The target is a LysM peptidoglycan-binding domain-containing protein from Aureivirga, possibly a single domain of it.

Target sequence: MKINSDGTNIIYNEKVLRIFEYDKKDRPMRMVSVNRKSYTVAKLVCEAWNGLPEDEKMIAKHKYCFTDDHYRNLYWGKRGENKLVRSKLSKISSEDIPVIIDRIKKGDTLKKIAADYGTSDTSIGRVKRRYLK

Starting binder, a 122-residue nanobody: QVQLVESGGGLVQAGGSLRLSCAASGLSFEDSPGGWFRQAPGKEREFVAAIYPGGGIRYADSVKGRFTISRDNSKNTQYLQMNSLKPEDTAVYYCAAYDEYAFIYGEYFGYWGQGTQVTVSS

The predicted pose of the binder on its target:
Amino acid sequence: MKINSDGTNIIYNEKVLRIFEYDKKDRPMRMVSVNRKSYTVAKLVCEAWNGLPEDEKMIAKHKYCFTDDHYRNLYWGKRGENKLVRSKLSKISSEDIPVIIDRIKKGDTLKKIAADYGTSDTSIGRVKRRYLK
Amino acid sequence: QVQLVESGGGLVQAGGSLRLSCAASGLSFEDSPGGWFRQAPGKEREFVAAIYPGGGIRYADSVKGRFTISRDNSKNTQYLQMNSLKPEDTAVYYCAAYDEYAFIYGEYFGYWGQGTQVTVSS
Repeated sequence: MKINSDGTNIIYNEKVLRIFEYDKKDRPMRMVSVNRKSYTVAKLVCEAWNGLPEDEKMIAKHKYCFTDDHYRNLYWGKRGENKLVRSKLSKISSEDIPVIIDRIKKGDTLKKIAADYGTSDTSIGRVKRRYLK
Repeated sequence: QVQLVESGGGLVQAGGSLRLSCAASGLSFEDSPGGWFRQAPGKEREFVAAIYPGGGIRYADSVKGRFTISRDNSKNTQYLQMNSLKPEDTAVYYCAAYDEYAFIYGEYFGYWGQGTQVTVSS
């Protein structure tokens, strides 16, 4: 099985696998099935492009956008570990992205947007670079 | 277009050290998984180490604690520091890199160097 850097194309036995969505507690996950087993796209990208986790209990987590499975947006974290600590560093949900982009287009400064979301202008700058193109 | 060029092989006594280098052109180790494999005479090629764009590192059990993989993105070069060498480490060492796709649960790399001989004497 091989996978590209953002998990948009997954090939198994020379066939492109169908990616489907599974909604778990208001957080949609992209998935594939192989041999009657389901895998999250995020886990597969993270393993292939970031390497295996040191602790097998770790799961692939998103840094900024919950629907972006590019390896630079993924890291290994512990299941159920203090989500608020990690989420406070990334205090921007996927539902916030369109709103933030619209504010940037209308001329709001990254600093002002960051203050309203309780985050840094660096974090808003990363959202701009990822999503405004 | 892609070239991987190994250097740093040679003859060393048991307990010694060598550093292998692999310079790449036509791809970037910053954005592609890289690795080292080795093949001893009469044996199948075996995995040694991998370094991933996201910073992850993996070693074969036989070399863990003795070998260190690293990269220098400014030189587009990956390295294998081999310490506490044993006669059983004698092999041709190959630099490897992925192409557009990375493999899951596989040992296929898209590009290979020509190999460099490492010989460890008793």

The site combines the target's N-terminal loop residues (Met1 to Asn4, Asn9, Ile11) with a mostly helical patch around Trp49, Tyr71 and Arg72. The nanobody reaches it with three loops, CDR1, CDR2 and CDR3. Numbering is sequential along each chain, not an antibody scheme. All structures and binding effects here are computed, not measured. Each variant is made from and compared with the reference, the best design so far, and all edits are to the binder.

Variant 1. Would you expect Asp31 to Phe (CDR1) and Ile104 to Val (CDR3) to help the binder engage the target?

Result: No, predicted engagement is about the same, so the starting design remains the reference. Phe31 gives up a salt bridge to target Arg72 and only grazes that area. Val104, one carbon smaller, keeps the backbone hydrogen bond to target Met1 and the packing against Met1, Ile3 and Leu44.

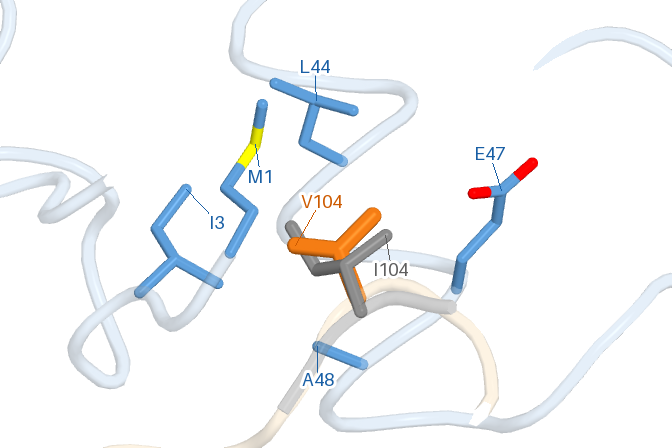
Ile104 to Val near target Met1, Ile3 and Leu44, with the old side chain gray, the new orange and target residues blue. Throughout, dashed lines are the polar contacts of just the one model drawn; the description keeps to bonds found in a majority of the models.

Variant 2. Is there any binding penalty from Ala102 to Gly (CDR3)?

Result: None; the prediction is a bonus, and this becomes the reference. Gly102 keeps the backbone hydrogen bond to target Ile3 but loses packing against Ala48 and Trp49. Binder Tyr98 now meets target Trp49, and Asp31 hydrogen-bonds to target Tyr71, while CDR2 loses some contacts. Removing the methyl may let the loops settle differently.

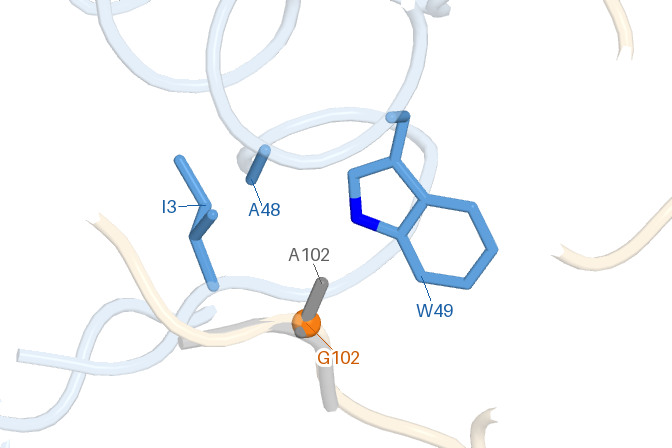
Ala102 to Gly beside target Ile3, Ala48 and Trp49.

Variant 3. Could Pro33 to Gly (CDR1), with Tyr101 to Phe, Phe103 to Tyr and Ile104 to Val (CDR3), boost affinity?

Result: Yes, predicted binding improves, and all four edits enter the reference. Both rings keep their packing on the target's N-terminal loop, though Phe101 lacks the hydrogen bond to target Asn9. Gly33 loses target Trp49, and Val104 loses target Ile3. Meanwhile, binder Pro53 regains packing on target Trp49, and Gly54 and Gly56 gain backbone hydrogen bonds to target Trp49 and Asn50. Better seating of CDR2 may explain the gain, but no single edit can be credited.

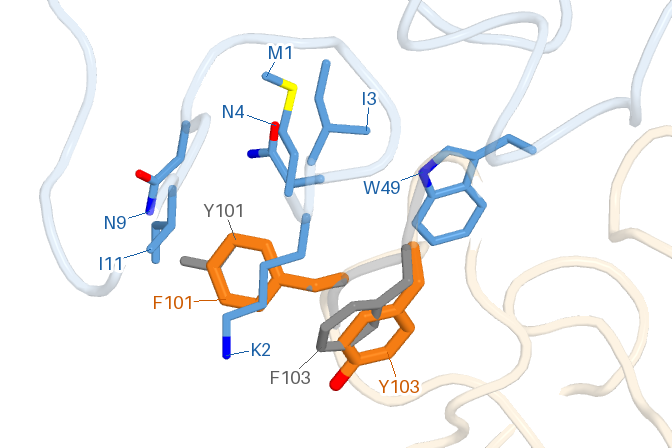
Tyr101 to Phe and Phe103 to Tyr near target Lys2, Asn9 and Ile11.

Variant 4. Is it true that Asp31 to Trp, Gly54 to Phe, Gly56 to Ser and Tyr105 to Asn, spanning all three loops, change binding?

Result: No, predicted binding is comparable, and the reference stands. The salt bridge to target Arg72 and both glycines' backbone hydrogen bonds disappear. New aromatic packing may compensate: Trp31 lies against target Arg72, and Phe54 against target Asn50, Tyr71 and Arg72.

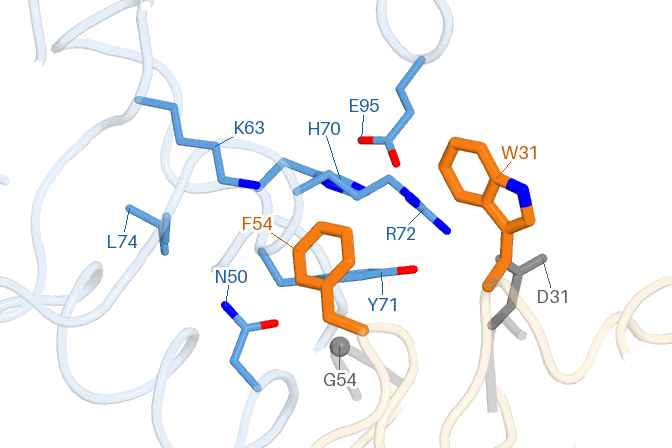
Gly54 to Phe and Asp31 to Trp near target Asn50, Tyr71 and Arg72.

Variant 5. Would you expect Gly102 to Ala and Tyr105 to Phe (CDR3) to help engagement?

Result: No, they are predicted to hinder it and are dropped. Ala102 recovers packing against target Ala48 and Trp49, while Phe105 stays marginal. Despite the added contact, this agrees with variant 2 in favoring glycine.

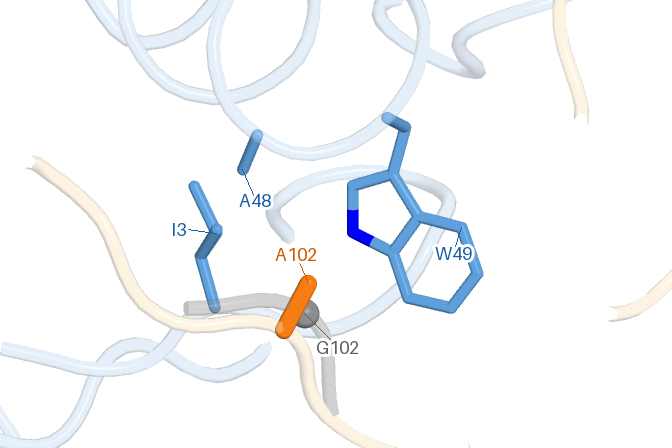
Gly102 to Ala beside target Ile3, Ala48 and Trp49.

Variant 6. Any binding penalty from Gly54 to Ile (CDR2) and Gly102 to Trp (CDR3)?

Result: Yes, a large predicted penalty, and neither edit is kept. The glycines made backbone hydrogen bonds to target Trp49 and Ile3. Bulk may block that close approach, particularly at 102, since variant 4 tolerated a ring at 54. However, this variant cannot be placed reliably on the target.

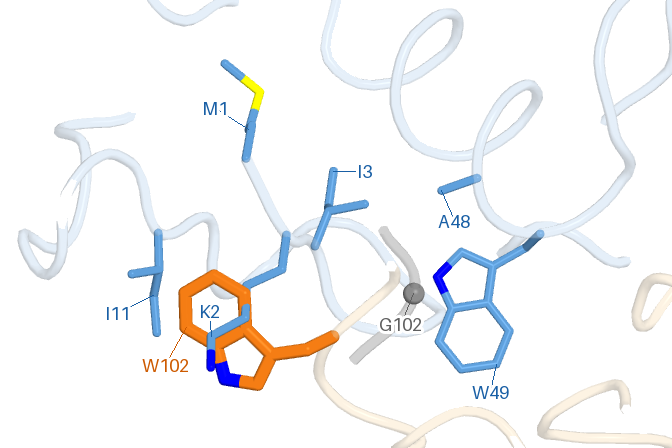
Gly102 to Trp, laid onto the earlier design's pose, near target Ile3, Ala48 and Trp49.

Variant 7. Could Glu30 to Phe (CDR1), Gly56 to Leu (CDR2), and Tyr98 to Val and Tyr103 to Phe (CDR3) boost affinity?

Result: No, predicted binding falls sharply, and the reference stays. Valine lacks the hydroxyl and ring with which Tyr98 met target Ala48 and Trp49. That may matter, but without a dependable structure the four edits cannot be untangled.

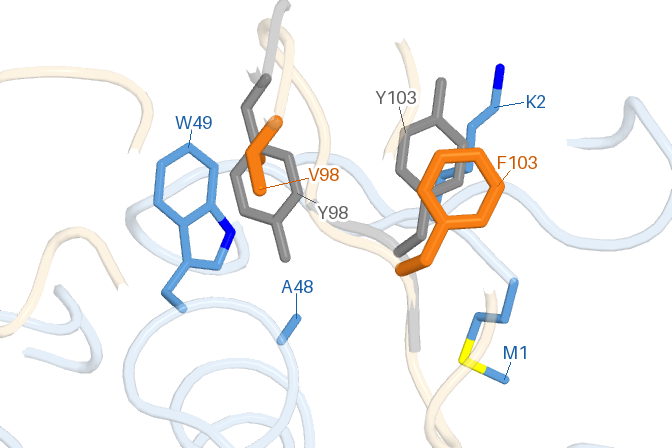
Tyr103 to Phe and Tyr98 to Val with target Lys2, Ala48 and Trp49.

Variant 8. Does the binder with Tyr52 to Pro and Gly56 to Tyr (CDR2) bind differently from the reference?

Result: Yes, it is predicted to bind more poorly and is set aside. Pro52 still touches target Trp49 and Asn50 but loses Gly51. Tyr56 keeps its backbone hydrogen bond and adds packing against target Asn50 and Gly51. Replacing a broad ring with rigid proline may outweigh that addition.

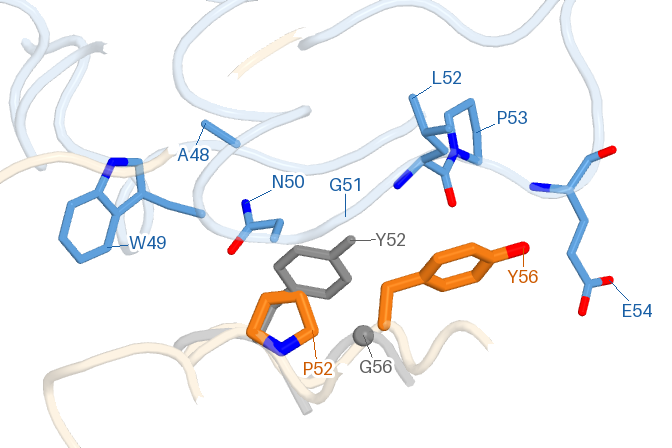
Tyr52 to Pro and Gly56 to Tyr along target Trp49, Asn50 and Gly51.

Variant 9. Would you expect Tyr98 to Trp (CDR3) to help engagement?

Result: No, it is predicted to hinder it, so the reference holds. Trp98 still rests against target Trp49 but loses the hydrogen bond to target Ala48's backbone, a plausible cost here.

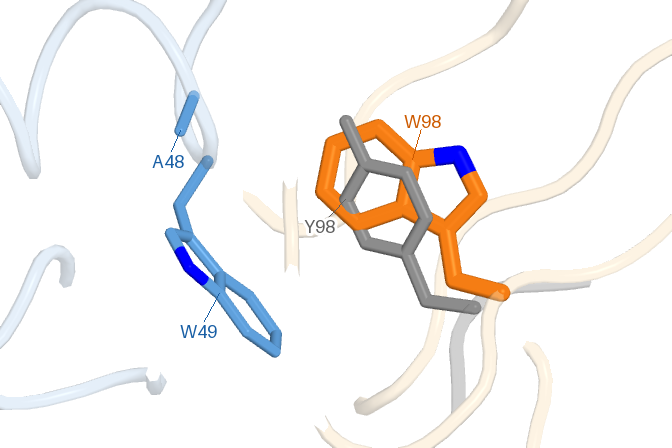
Tyr98 to Trp beside target Ala48 and Trp49.

Variant 10. Any binding penalty from Asp99 to Met and Tyr105 to Val (CDR3)?

Result: Yes, a large computed penalty, and both are discarded. Asp99 only brushed target Trp49, as Tyr105 did target Lys43 and Glu47. The new binding geometry is uncertain, and contacts do not explain the drop.

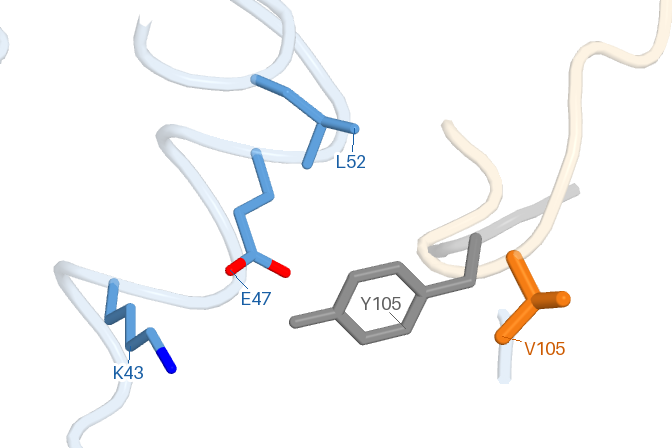
Tyr105 to Val with target Lys43, Glu47 and Leu52.

Variant 11. Could Gly56 to Arg (CDR2) and Gly102 to Glu (CDR3) boost affinity?

Result: No, predicted binding is far weaker, leaving the reference unchanged. Long, charged side chains replace glycines whose backbones bonded to target Asn50 and Ile3. Crowding or buried charge is a possible cause, though no trustworthy complex emerges.

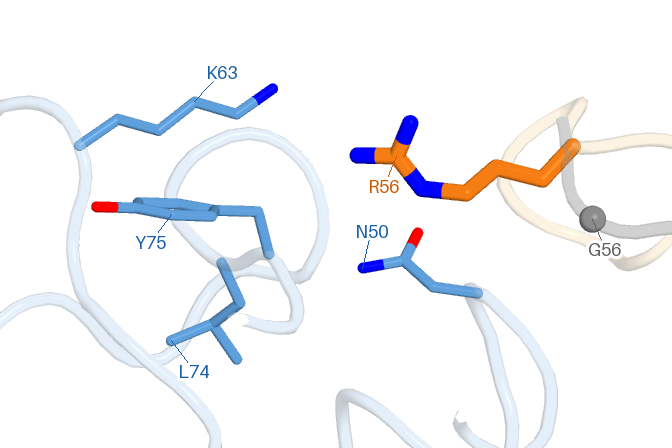
Gly56 to Arg with target Asn50, Lys63, Leu74 and Tyr75.

Variant 12. Is it true that Tyr105 to Gly (CDR3) changes binding?

Result: No, modelled binding is comparable, and the edit is not adopted. Glycine loses the faint touch on target Lys43 and Glu47, suggesting that the ring contributes little.

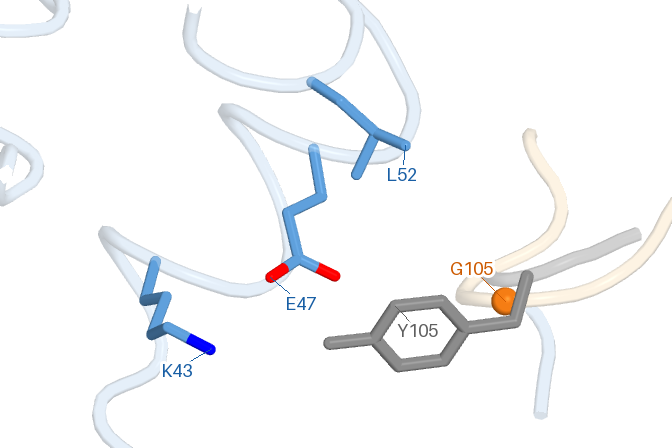
Tyr105 to Gly near target Lys43 and Glu47.

Variant 13. Would you expect Tyr105 to Asp to help engagement?

Result: No, predicted engagement seems unaffected, so Tyr105 stays. Asp105 gains a hydrogen bond to target Met1's backbone, perhaps offset by the cost of stripping water from a carboxylate.

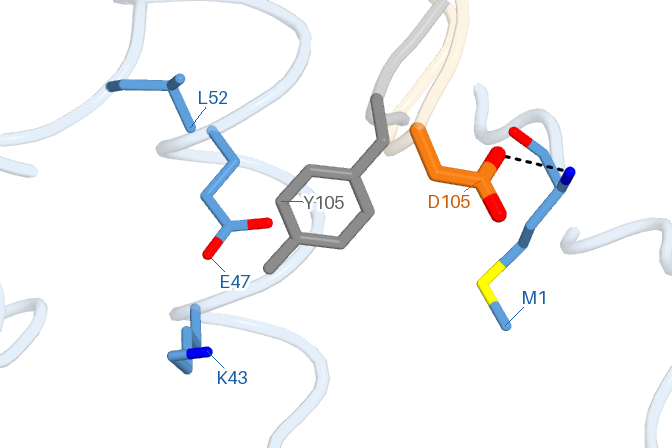
Tyr105 to Asp near target Met1, Lys43 and Glu47.

Variant 14. Any binding penalty from Glu30 to His (CDR1) and Pro53 to Met (CDR2)?

Result: Yes, a large predicted one, and both are dropped. His30 loses only glancing contact with target Tyr71 and Arg72. Met53 keeps the packing against target Trp49 and Tyr71 and adds a backbone hydrogen bond to Trp49. Contacts leave the loss unexplained, though proline's rigidity may support the loop.

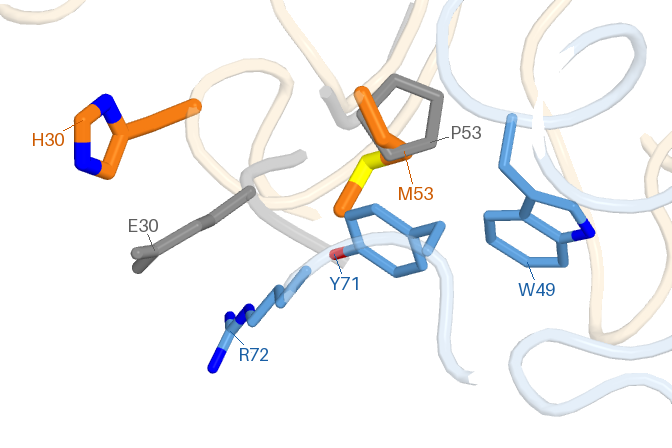
Pro53 to Met and Glu30 to His near target Trp49, Tyr71 and Arg72.

Variant 15. Could Tyr98 to Trp with Asp99 to Thr (CDR3) boost affinity?

Result: Yes, predicted binding improves, making this the reference. Trp98 again meets target Trp49 without the bond to Ala48, and Thr99 makes no lasting contact. Only Thr99 distinguishes this from variant 9, so it helps alongside Trp98, perhaps through loop shape or charge. Its effect alone is untested.

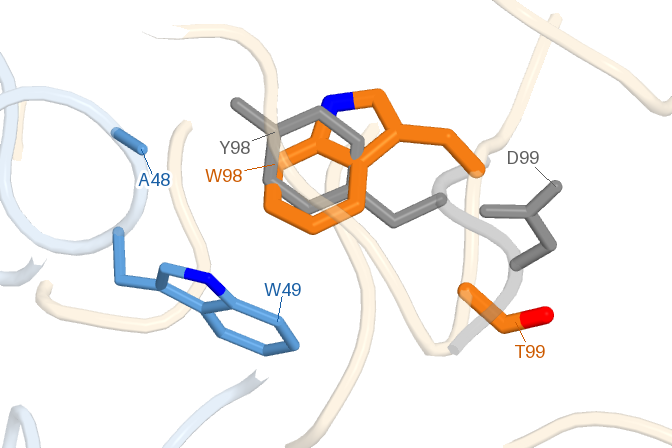
Tyr98 to Trp and Asp99 to Thr near target Ala48 and Trp49.

Variant 16. Does the binder with Phe101 to Leu (CDR3) bind differently from the reference?

Result: Yes, it is predicted to bind far more poorly, so Phe101 stays. Leucine keeps target Lys2, Ile3 and Asn4 but no longer reaches Asn9 or Ile11. Spanning this patch appears to take a ring.

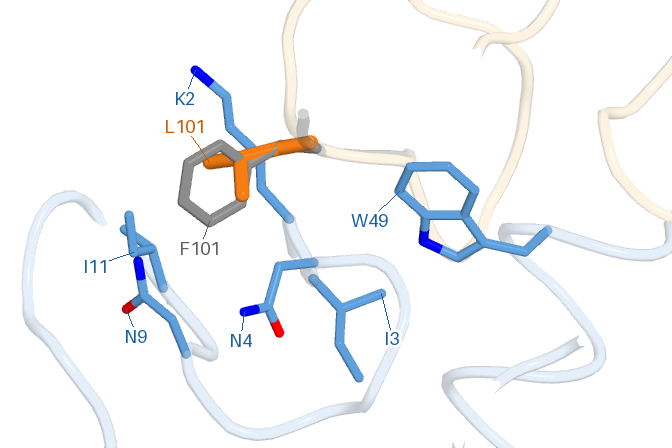
Phe101 to Leu among target Lys2, Ile3, Asn4, Asn9 and Ile11.

Variant 17. Would you expect Ser32 to Ala (CDR1) and Ile57 to Thr (CDR2) to help engagement?

Result: No, computed engagement stays about level, and neither is kept. Neither position makes sustained target contact, before or after.

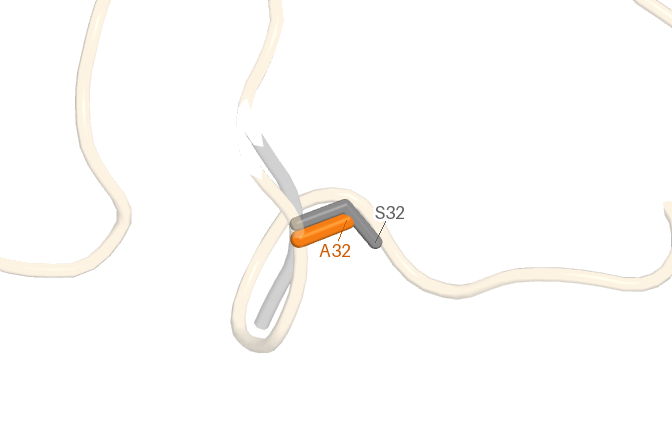
Ser32 to Ala, with no target residue close enough to draw.

The best design is variant 15, carrying Pro33 to Gly, Tyr98 to Trp, Asp99 to Thr, Tyr101 to Phe, Ala102 to Gly, Phe103 to Tyr and Ile104 to Val. It is predicted to bind far better than the start, with moderate confidence in its modelled interface.

Final sequence: QVQLVESGGGLVQAGGSLRLSCAASGLSFEDSGGGWFRQAPGKEREFVAAIYPGGGIRYADSVKGRFTISRDNSKNTQYLQMNSLKPEDTAVYYCAAWTEFGYVYGEYFGYWGQGTQVTVSS

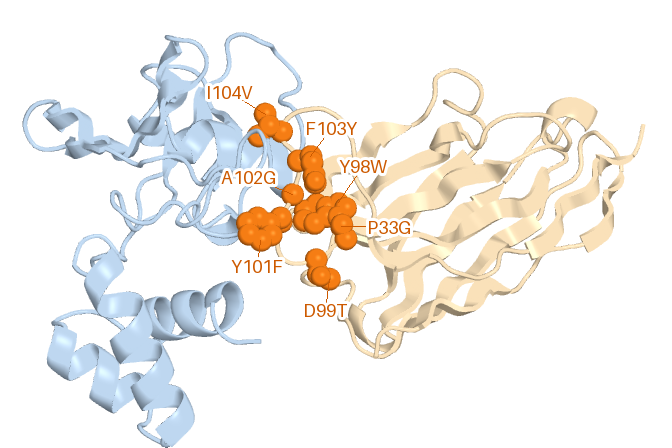
The final complex, target pale blue and binder pale orange, with side chains that differ from the start as orange spheres.

The predictions favor a CDR3 lying close along the target's N-terminus, with backbone hydrogen bonds from binder Gly102 and Val104 to target Ile3 and Met1. They favor an aromatic ring at 101 and glycine at 102, accompanied by an aromatic at 103 and a branched hydrophobic residue at 104. Binder Tyr52, Pro53 and Trp98 pack around target Trp49, with Trp98 favored when paired with Thr99, while Gly54 and Gly56 add backbone hydrogen bonds. Binder Glu30 and Asp31 form salt bridges to target Lys133 and Arg72, though the latter bridge seems replaceable, and position 105 tolerates small or polar residues.

The predictions argue against leucine at 101 and any side chain at 102. Less certainly, because the edits came in combinations, they also discourage replacing Glu30, Tyr52 or Pro53, adding bulk at 56, or pairing Met99 with Val105.